# Side-chain swaps in a nanobody against a DUF2846 protein

The target was a DUF2846 domain-containing protein from Aquabacterium sp.

Target sequence: MRRLASRTDSGRIVVVRGQWGDLRGVAEPLLGGEPLQQMIPYSAFAVDVPAGRHQLSTGTDSTAATVDVAAGSVVAVELRRRLDTRDAYDVVPLGRQEAQTLMQGIRVLGLFDRTAPAAGGPRL

Starting nanobody, numbered sequentially along the chain: QVQLQESGGGLVQAGGSLRLSCAASGSGFSIIFMGWYRQAPGKEREQVAGILSTGNTNYADSVKGRFTISRDNDTVYLQMNSLKPEDTAVYYCAAAFVSRYNPYLFLAYWGQGTQVTVSS

Co-folded model of the target and the binder:
Amino acid sequence: MRRLASRTDSGRIVVVRGQWGDLRGVAEPLLGGEPLQQMIPYSAFAVDVPAGRHQLSTGTDSTAATVDVAAGSVVAVELRRRLDTRDAYDVVPLGRQEAQTLMQGIRVLGLFDRTAPAAGGPRL
Amino acid sequence: QVQLQESGGGLVQAGGSLRLSCAASGSGFSIIFMGWYRQAPGKEREQVAGILSTGNTNYADSVKGRFTISRDNDTVYLQMNSLKPEDTAVYYCAAAFVSRYNPYLFLAYWGQGTQVTVSS
Repeated sequence: MRRLASRTDSGRIVVVRGQWGDLRGVAEPLLGGEPLQQMIPYSAFAVDVPAGRHQLSTGTDSTAATVDVAAGSVVAVELRRRLDTRDAYDVVPLGRQEAQTLMQGIRVLGLFDRTAPAAGGPRL
Repeated sequence: QVQLQESGGGLVQAGGSLRLSCAASGSGFSIIFMGWYRQAPGKEREQVAGILSTGNTNYADSVKGRFTISRDNDTVYLQMNSLKPEDTAVYYCAAAFVSRYNPYLFLAYWGQGTQVTVSS
């Protein structure tokens, strides 16, 4: 964990997999299409990201969420199993109290850092 | 090296009680969830009750107030009271494990099932 990660230009996304009764294998959220962290059932992780809008999904057949992350803020989302397929998850925004409730009794996998600029390449 | 051993099913008259138990064992793993699911003939398997390693419990609405899940170490129990013919099903113990050596290694196991039959 970086002890001096900038809070002035970054925020935090908490990803939770706590849906009651979900014992499927691992789920892997994508941030802007890039894999984050594989999640076992009843687990969560946090990721620090640049302030701004981010896209979270679990694959081509999932409902992606746009997550607006203000500098210094914490935003929570849940991976919620889709009822109509066995292999897909939706990314569902959570309120603060919802997230706190779901976090009770689940495993925290870690805090990860995606605040380094993912440069889109030099300006041309 | 993870095993589940179920017991306690049987035939009971409506209004009666049964207690199911499920013992889990596994070298090198921690249990994060234990629970009970059931499947009636011609129906999909449904969740009945579950308990997390922290003690947090959840129940299907159809069994709230009648069924109680509890855990003693690596053994989970389902106390089923006020049984109805609609509770007739095969009951499966399920457990989720995480490796003590690789915290991202997850295993989920199902028991063999135990028949519960509630006669009217």

All structures and effects on binding were computed predictions, presumably reasonable but never measured.

## L52→H/T54→Q

L52→H/T54→Q rendered the binder less potent in the prediction. Neither this CDR2 mutant nor the starting design could be placed reliably on the target, so contacts offered no explanation. The starting design remained the baseline.

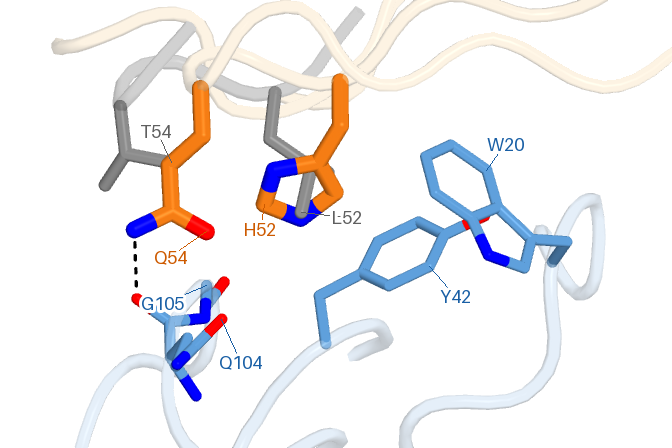
L52→H/T54→Q near target W20, Y42, Q104 and G105, with old side chains gray, new ones orange and target residues blue. Here and below, any dashes link polar atoms that lie close in one sampled model; the discussion ignores those that don't recur across predictions.

## N58→V/F106→M

N58→V/F106→M was predicted to make the nanobody bind worse. It removed a CDR2 amide and a CDR3 aromatic ring, left the binding geometry uncertain, and was dropped.

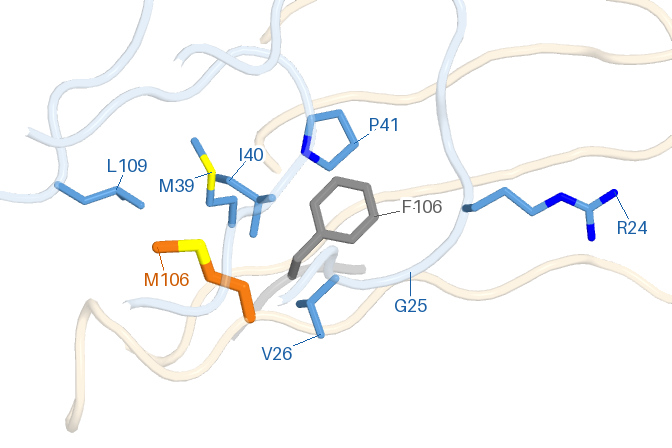
F106→M with target R24, G25, V26, M39, I40, P41 and L109.

## F33→R/T54→S

What F33→R/T54→S produced was weaker predicted binding. A positive charge in CDR1 and a smaller hydroxyl side chain in CDR2 yielded no dependable complex, and the baseline stood.

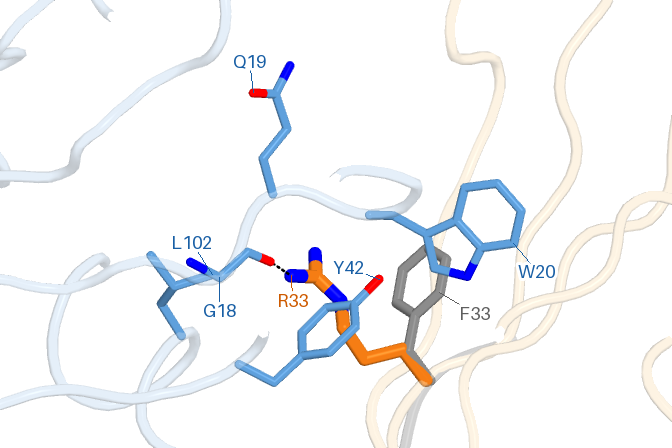
F33→R near target W20, Y42 and L102, with the old binder laid onto the new pose.

## G50→S/N56→S

Modelled binding after G50→S/N56→S was worse than the baseline's. With these CDR2 serines the nanobody still lacked a trustworthy placement, and neither was kept.

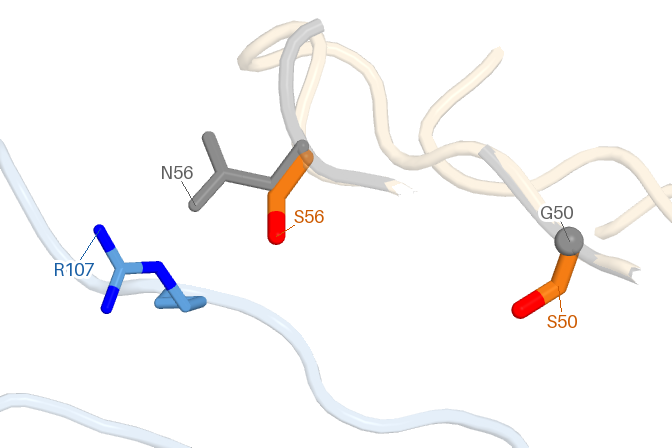
G50→S/N56→S near target R107, with the old binder superposed on the new pose.

## F33→K/N58→S

In predicted binding, F33→K/N58→S was a step backward. Once more a positive charge at binder position 33 accompanied a loss, although the second swap and the unresolved geometry obscured the cause.

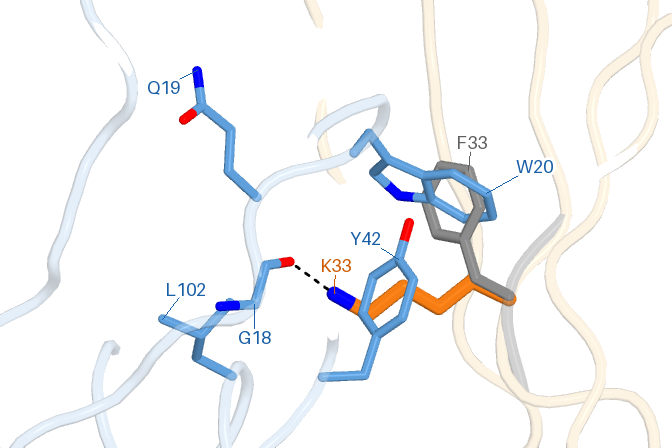
F33→K near target W20, Y42 and L102, with the old binder overlaid on the new pose.

## F33→V

Swapping F33→V left the nanobody a weaker predicted binder. There were no reliable contacts to read, but this isolated change suggested that the position preferred a large ring to a small branched hydrophobe.

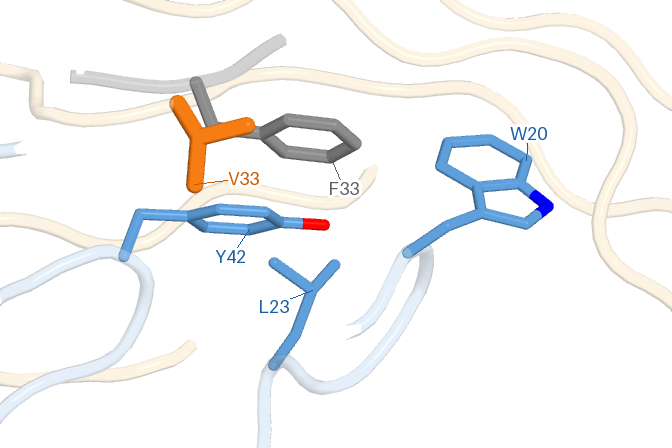
F33→V with target W20, L23 and Y42.

## N58→I/Y104→A

N58→I/Y104→A lowered the binder's computed potency. The mutant lost a CDR2 amide and a CDR3 ring, and its orientation stayed too uncertain to interpret. The starting design was still the baseline.

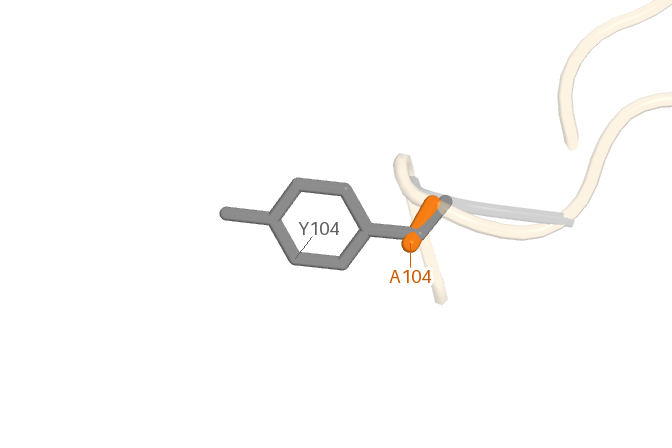
Y104→A, with the old binder laid onto the new pose and no target residue near enough to draw.

## F33→Y/T54→S

F33→Y/T54→S was predicted to make the nanobody bind far better, and became the baseline. A well-defined complex now appeared: binder Y33 rested against target W20, L23 and Y42, while binder S54 grazed target G105.

Tyrosine kept a ring suited to these hydrophobic neighbours and added a hydroxyl, perhaps useful at a partly exposed edge. T54→S had not sufficed alongside F33→R, but neither swap was tested alone, so the credit belonged to the pair.

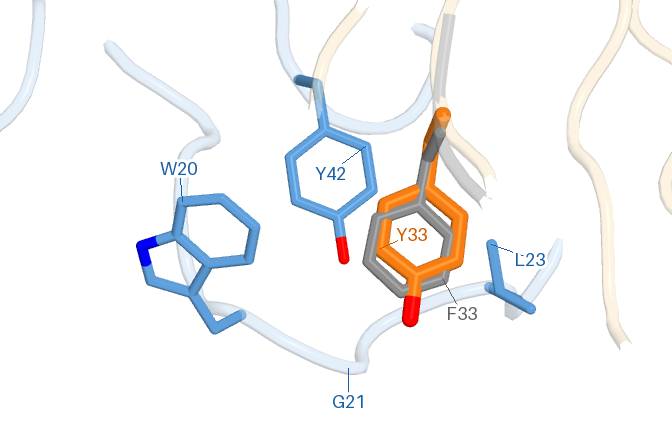
F33→Y with target W20, G21, L23 and Y42.

## I32→R

I32→R produced weaker modelled binding and was discarded. In CDR1, I32 had lightly brushed target I40, P41 and R107; the arginine instead hydrogen-bonded to the backbone of target G105. That bond may not have repaid the cost of placing a positive charge near target R107.

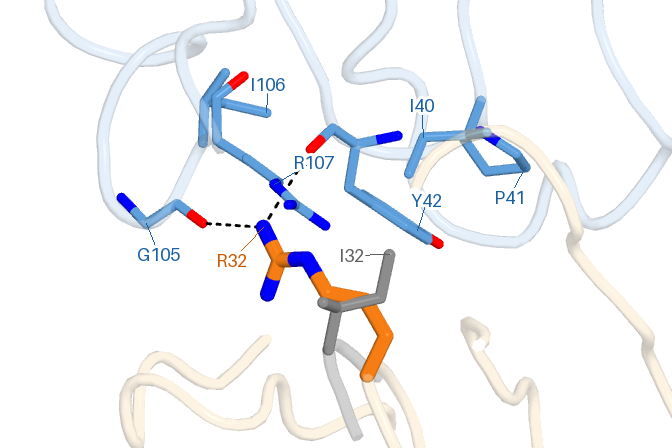
I32→R with target I40, P41, G105 and R107.

## Y33→A/N58→H

After Y33→A/N58→H, predicted binding was far worse than the baseline's. Binder Y33 had lain against target W20, L23 and Y42, and binder N58 against W20; the mutant no longer had a credible placement. Removing the ring plausibly hollowed out the interface, though the histidine could have contributed.

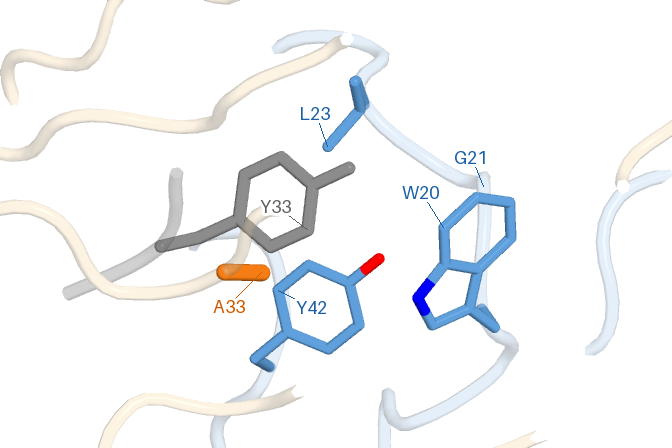
Y33→A with target W20, G21, L23 and Y42.

## T57→I/P103→R

T57→I/P103→R was neither a gain nor a loss in computed binding, and was not adopted. CDR2 position 57 only skimmed target W20 with either side chain. In CDR3, P103 had made glancing contact with target I40 and L109, whereas R103 leaned on L109 and hydrogen-bonded to its backbone. Losing proline's rigidity may have offset those contacts.

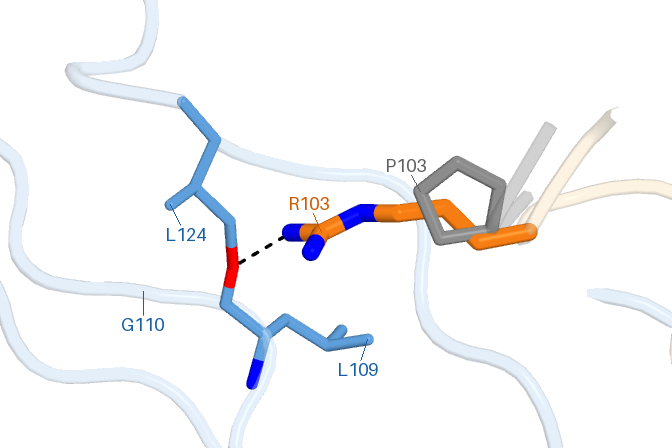
P103→R with target L109, G110 and L124.

## S30→E/L52→V

Introducing S30→E/L52→V left a far weaker predicted binder, with no dependable orientation. S30 in CDR1 had made no consistent contact, but L52 in CDR2 had nestled against target W20 and Y42. Valine was perhaps too short to reach those rings, although an effect of the new charge could not be excluded.

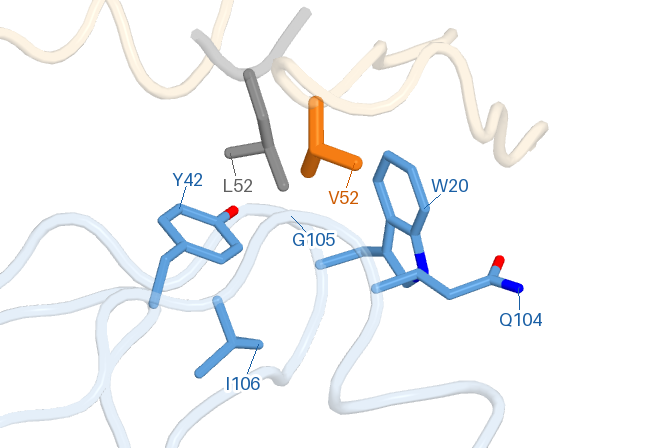
L52→V with target W20, Y42, Q104, G105 and I106.

## A96→V

A96→V rendered the binder more potent in the model and was carried forward. In CDR3, A96 had scarcely reached target L23, while valine pressed against both L23 and P41. Binder A108 also settled onto target L23. The added methyl groups probably filled a small hydrophobic gap.

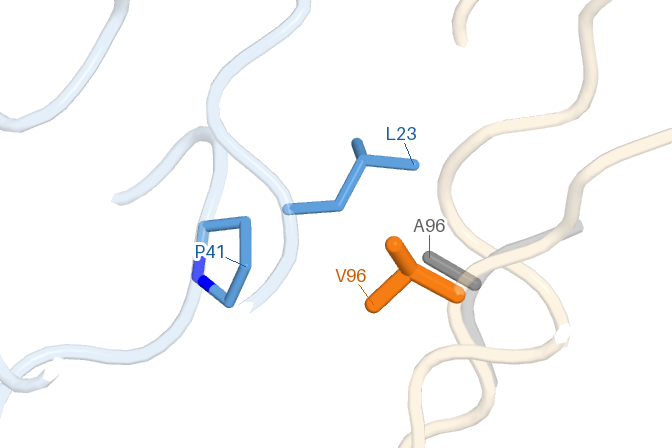
A96→V with target L23 and P41.

## S53→D/F106→G

S53→D/F106→G was computed to make the nanobody bind better, giving a new baseline. In CDR2, S53 had lacked a steady partner, whereas D53 formed a salt bridge with target R107. In CDR3, F106 had covered target I40 and P41, while glycine only brushed I40.

Elsewhere, binder Q47 gained a hydrogen bond to target Y42, and binder Y104 moved from target L109 to G110 and F112. Binder Y37 lost its hydrogen bond to the target G21 backbone, and binder V96 lost its packing against target L23. Charge pairing and a more flexible loop were both plausible causes, and could not be separated.

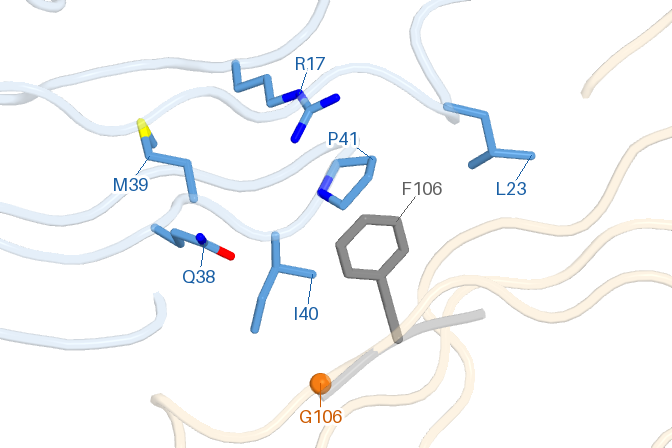
F106→G with target L23, M39, I40 and P41.

## S54→G/V98→P

What S54→G/V98→P produced was far weaker predicted binding, so the baseline held. Binder S54 had sat against target G105, a contact glycine lost. In CDR3, V98 had fitted against target I40 and L109, but proline merely grazed I40 and R107 and may have distorted the loop. The return of the binder Y37 bond to target G21, and of binder Y104 to target L109, did not compensate.

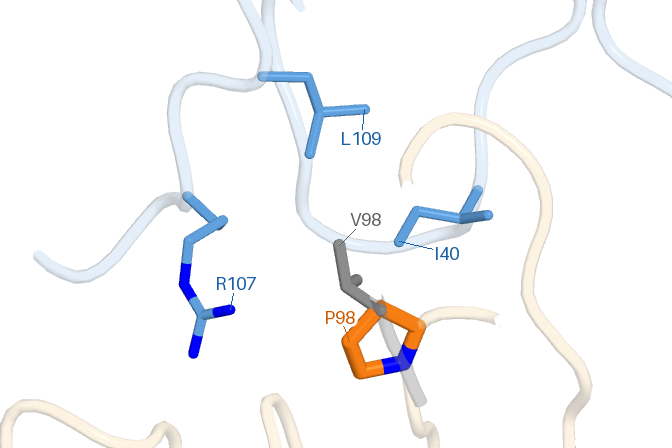
V98→P with target I40, R107 and L109.

## I51→T/A108→V

Expected binding after I51→T/A108→V was better than the baseline's, and both swaps were kept. CDR2 position 51 stayed in marginal contact with target W20. In CDR3, A108 had met target L23, and valine extended to P41 as well. Fuller hydrophobic packing was a reasonable explanation, although the valine was not tested alone.

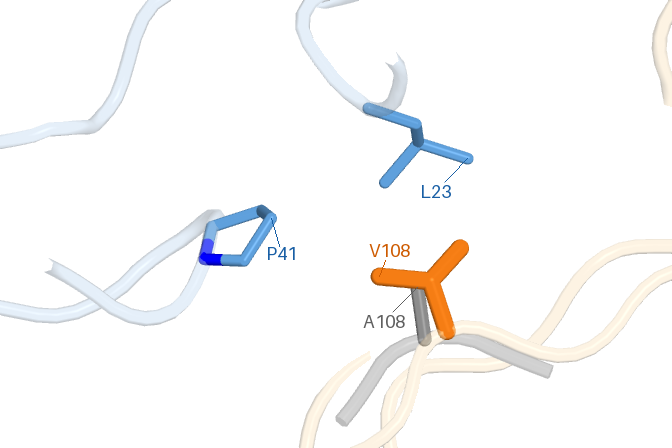
A108→V with target L23 and P41.

## V96→N

In modelled binding, V96→N was a step back from the baseline. Valine's packing against target P41 gave way to a hydrogen bond with that residue's backbone. Binder Y37 regained its bond to target G21, but binder Q47 eased off target W20, and binder V98 and P103 eased off target L109. The new bonds apparently could not pay for lost packing and an amide in greasy surroundings.

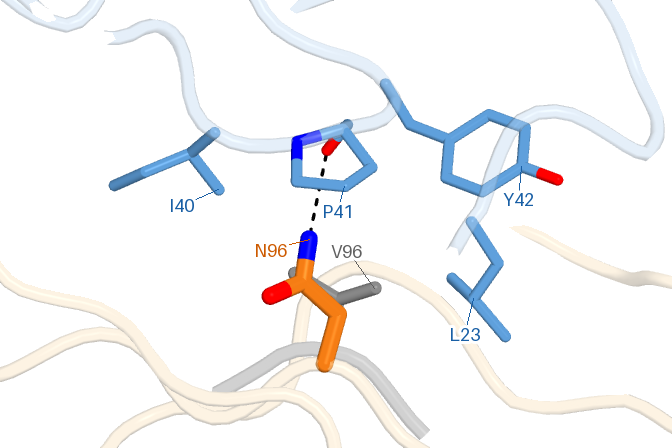
V96→N with target L23, I40, P41 and Y42.

## N58→H/V96→L

Swapping in N58→H/V96→L left a weaker predicted binder, and the baseline was retained. Like their predecessors, binder H58 lay against target W20 and binder L96 against target P41.

Binder Y104 gained packing and a backbone hydrogen bond at target L109, and binder Y37 bonded to target G21 again. However, binder Q47 lost its bond to target Y42, and binder V98 and P103 lost their packing on target L109. Either bulkier side chain might have nudged the interface out of register.

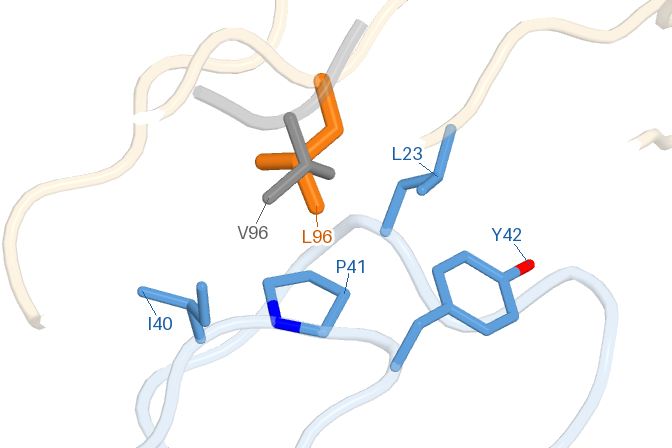
V96→L with target L23, I40, P41 and Y42.

## The resulting design

The best design overall carried F33→Y/I51→T/S53→D/T54→S/A96→V/F106→G/A108→V. It was predicted to bind far better than the start, through a confidently modelled interface.

Final sequence: QVQLQESGGGLVQAGGSLRLSCAASGSGFSIIYMGWYRQAPGKEREQVAGTLDSGNTNYADSVKGRFTISRDNDTVYLQMNSLKPEDTAVYYCAAVFVSRYNPYLGLVYWGQGTQVTVSS

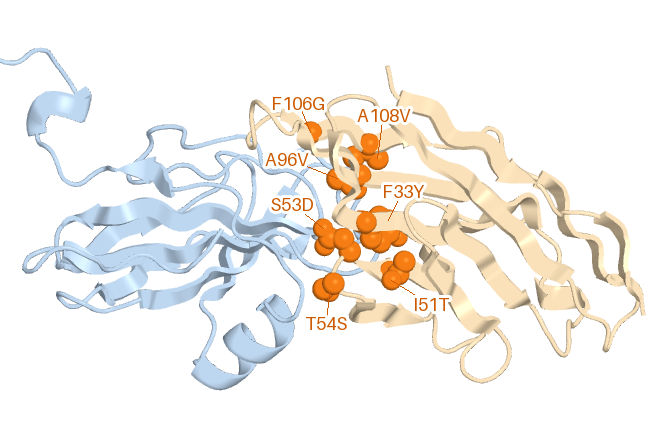
The final complex, with the target pale blue, the binder pale orange and side chains differing from the start as orange spheres.

## What the predictions favored

The predictions favored close hydrophobic cover of target W20, L23, P41 and Y42. On the binder, this meant an aromatic residue at 33, tyrosine in the best design, with leucine at 52 and compact valines at 96 and 108. Binder N58 and framework Y37, Q47 and W110 completed that surface. Nearby, binder V98 and P103 covered target L109, and binder Y104 reached target F112 from a loop with glycine at 106.

The favored polar contacts were an acidic binder residue at 53 facing target R107, and hydrogen bonds from binder Q47 to target Y42 and from binder N56 to the target Q104 backbone. A small serine at binder position 54 fitted against target G105.

Single swaps in the binder argued against arginine at 32, valine at 33 and asparagine at 96. Paired swaps argued, less directly, against alanine or positive charge at 33, shortening 52, glycine at 54, proline at 98 and extra bulk at 58 or 96. An added hydrogen bond was no assurance of better predicted binding, particularly when packing was lost with it.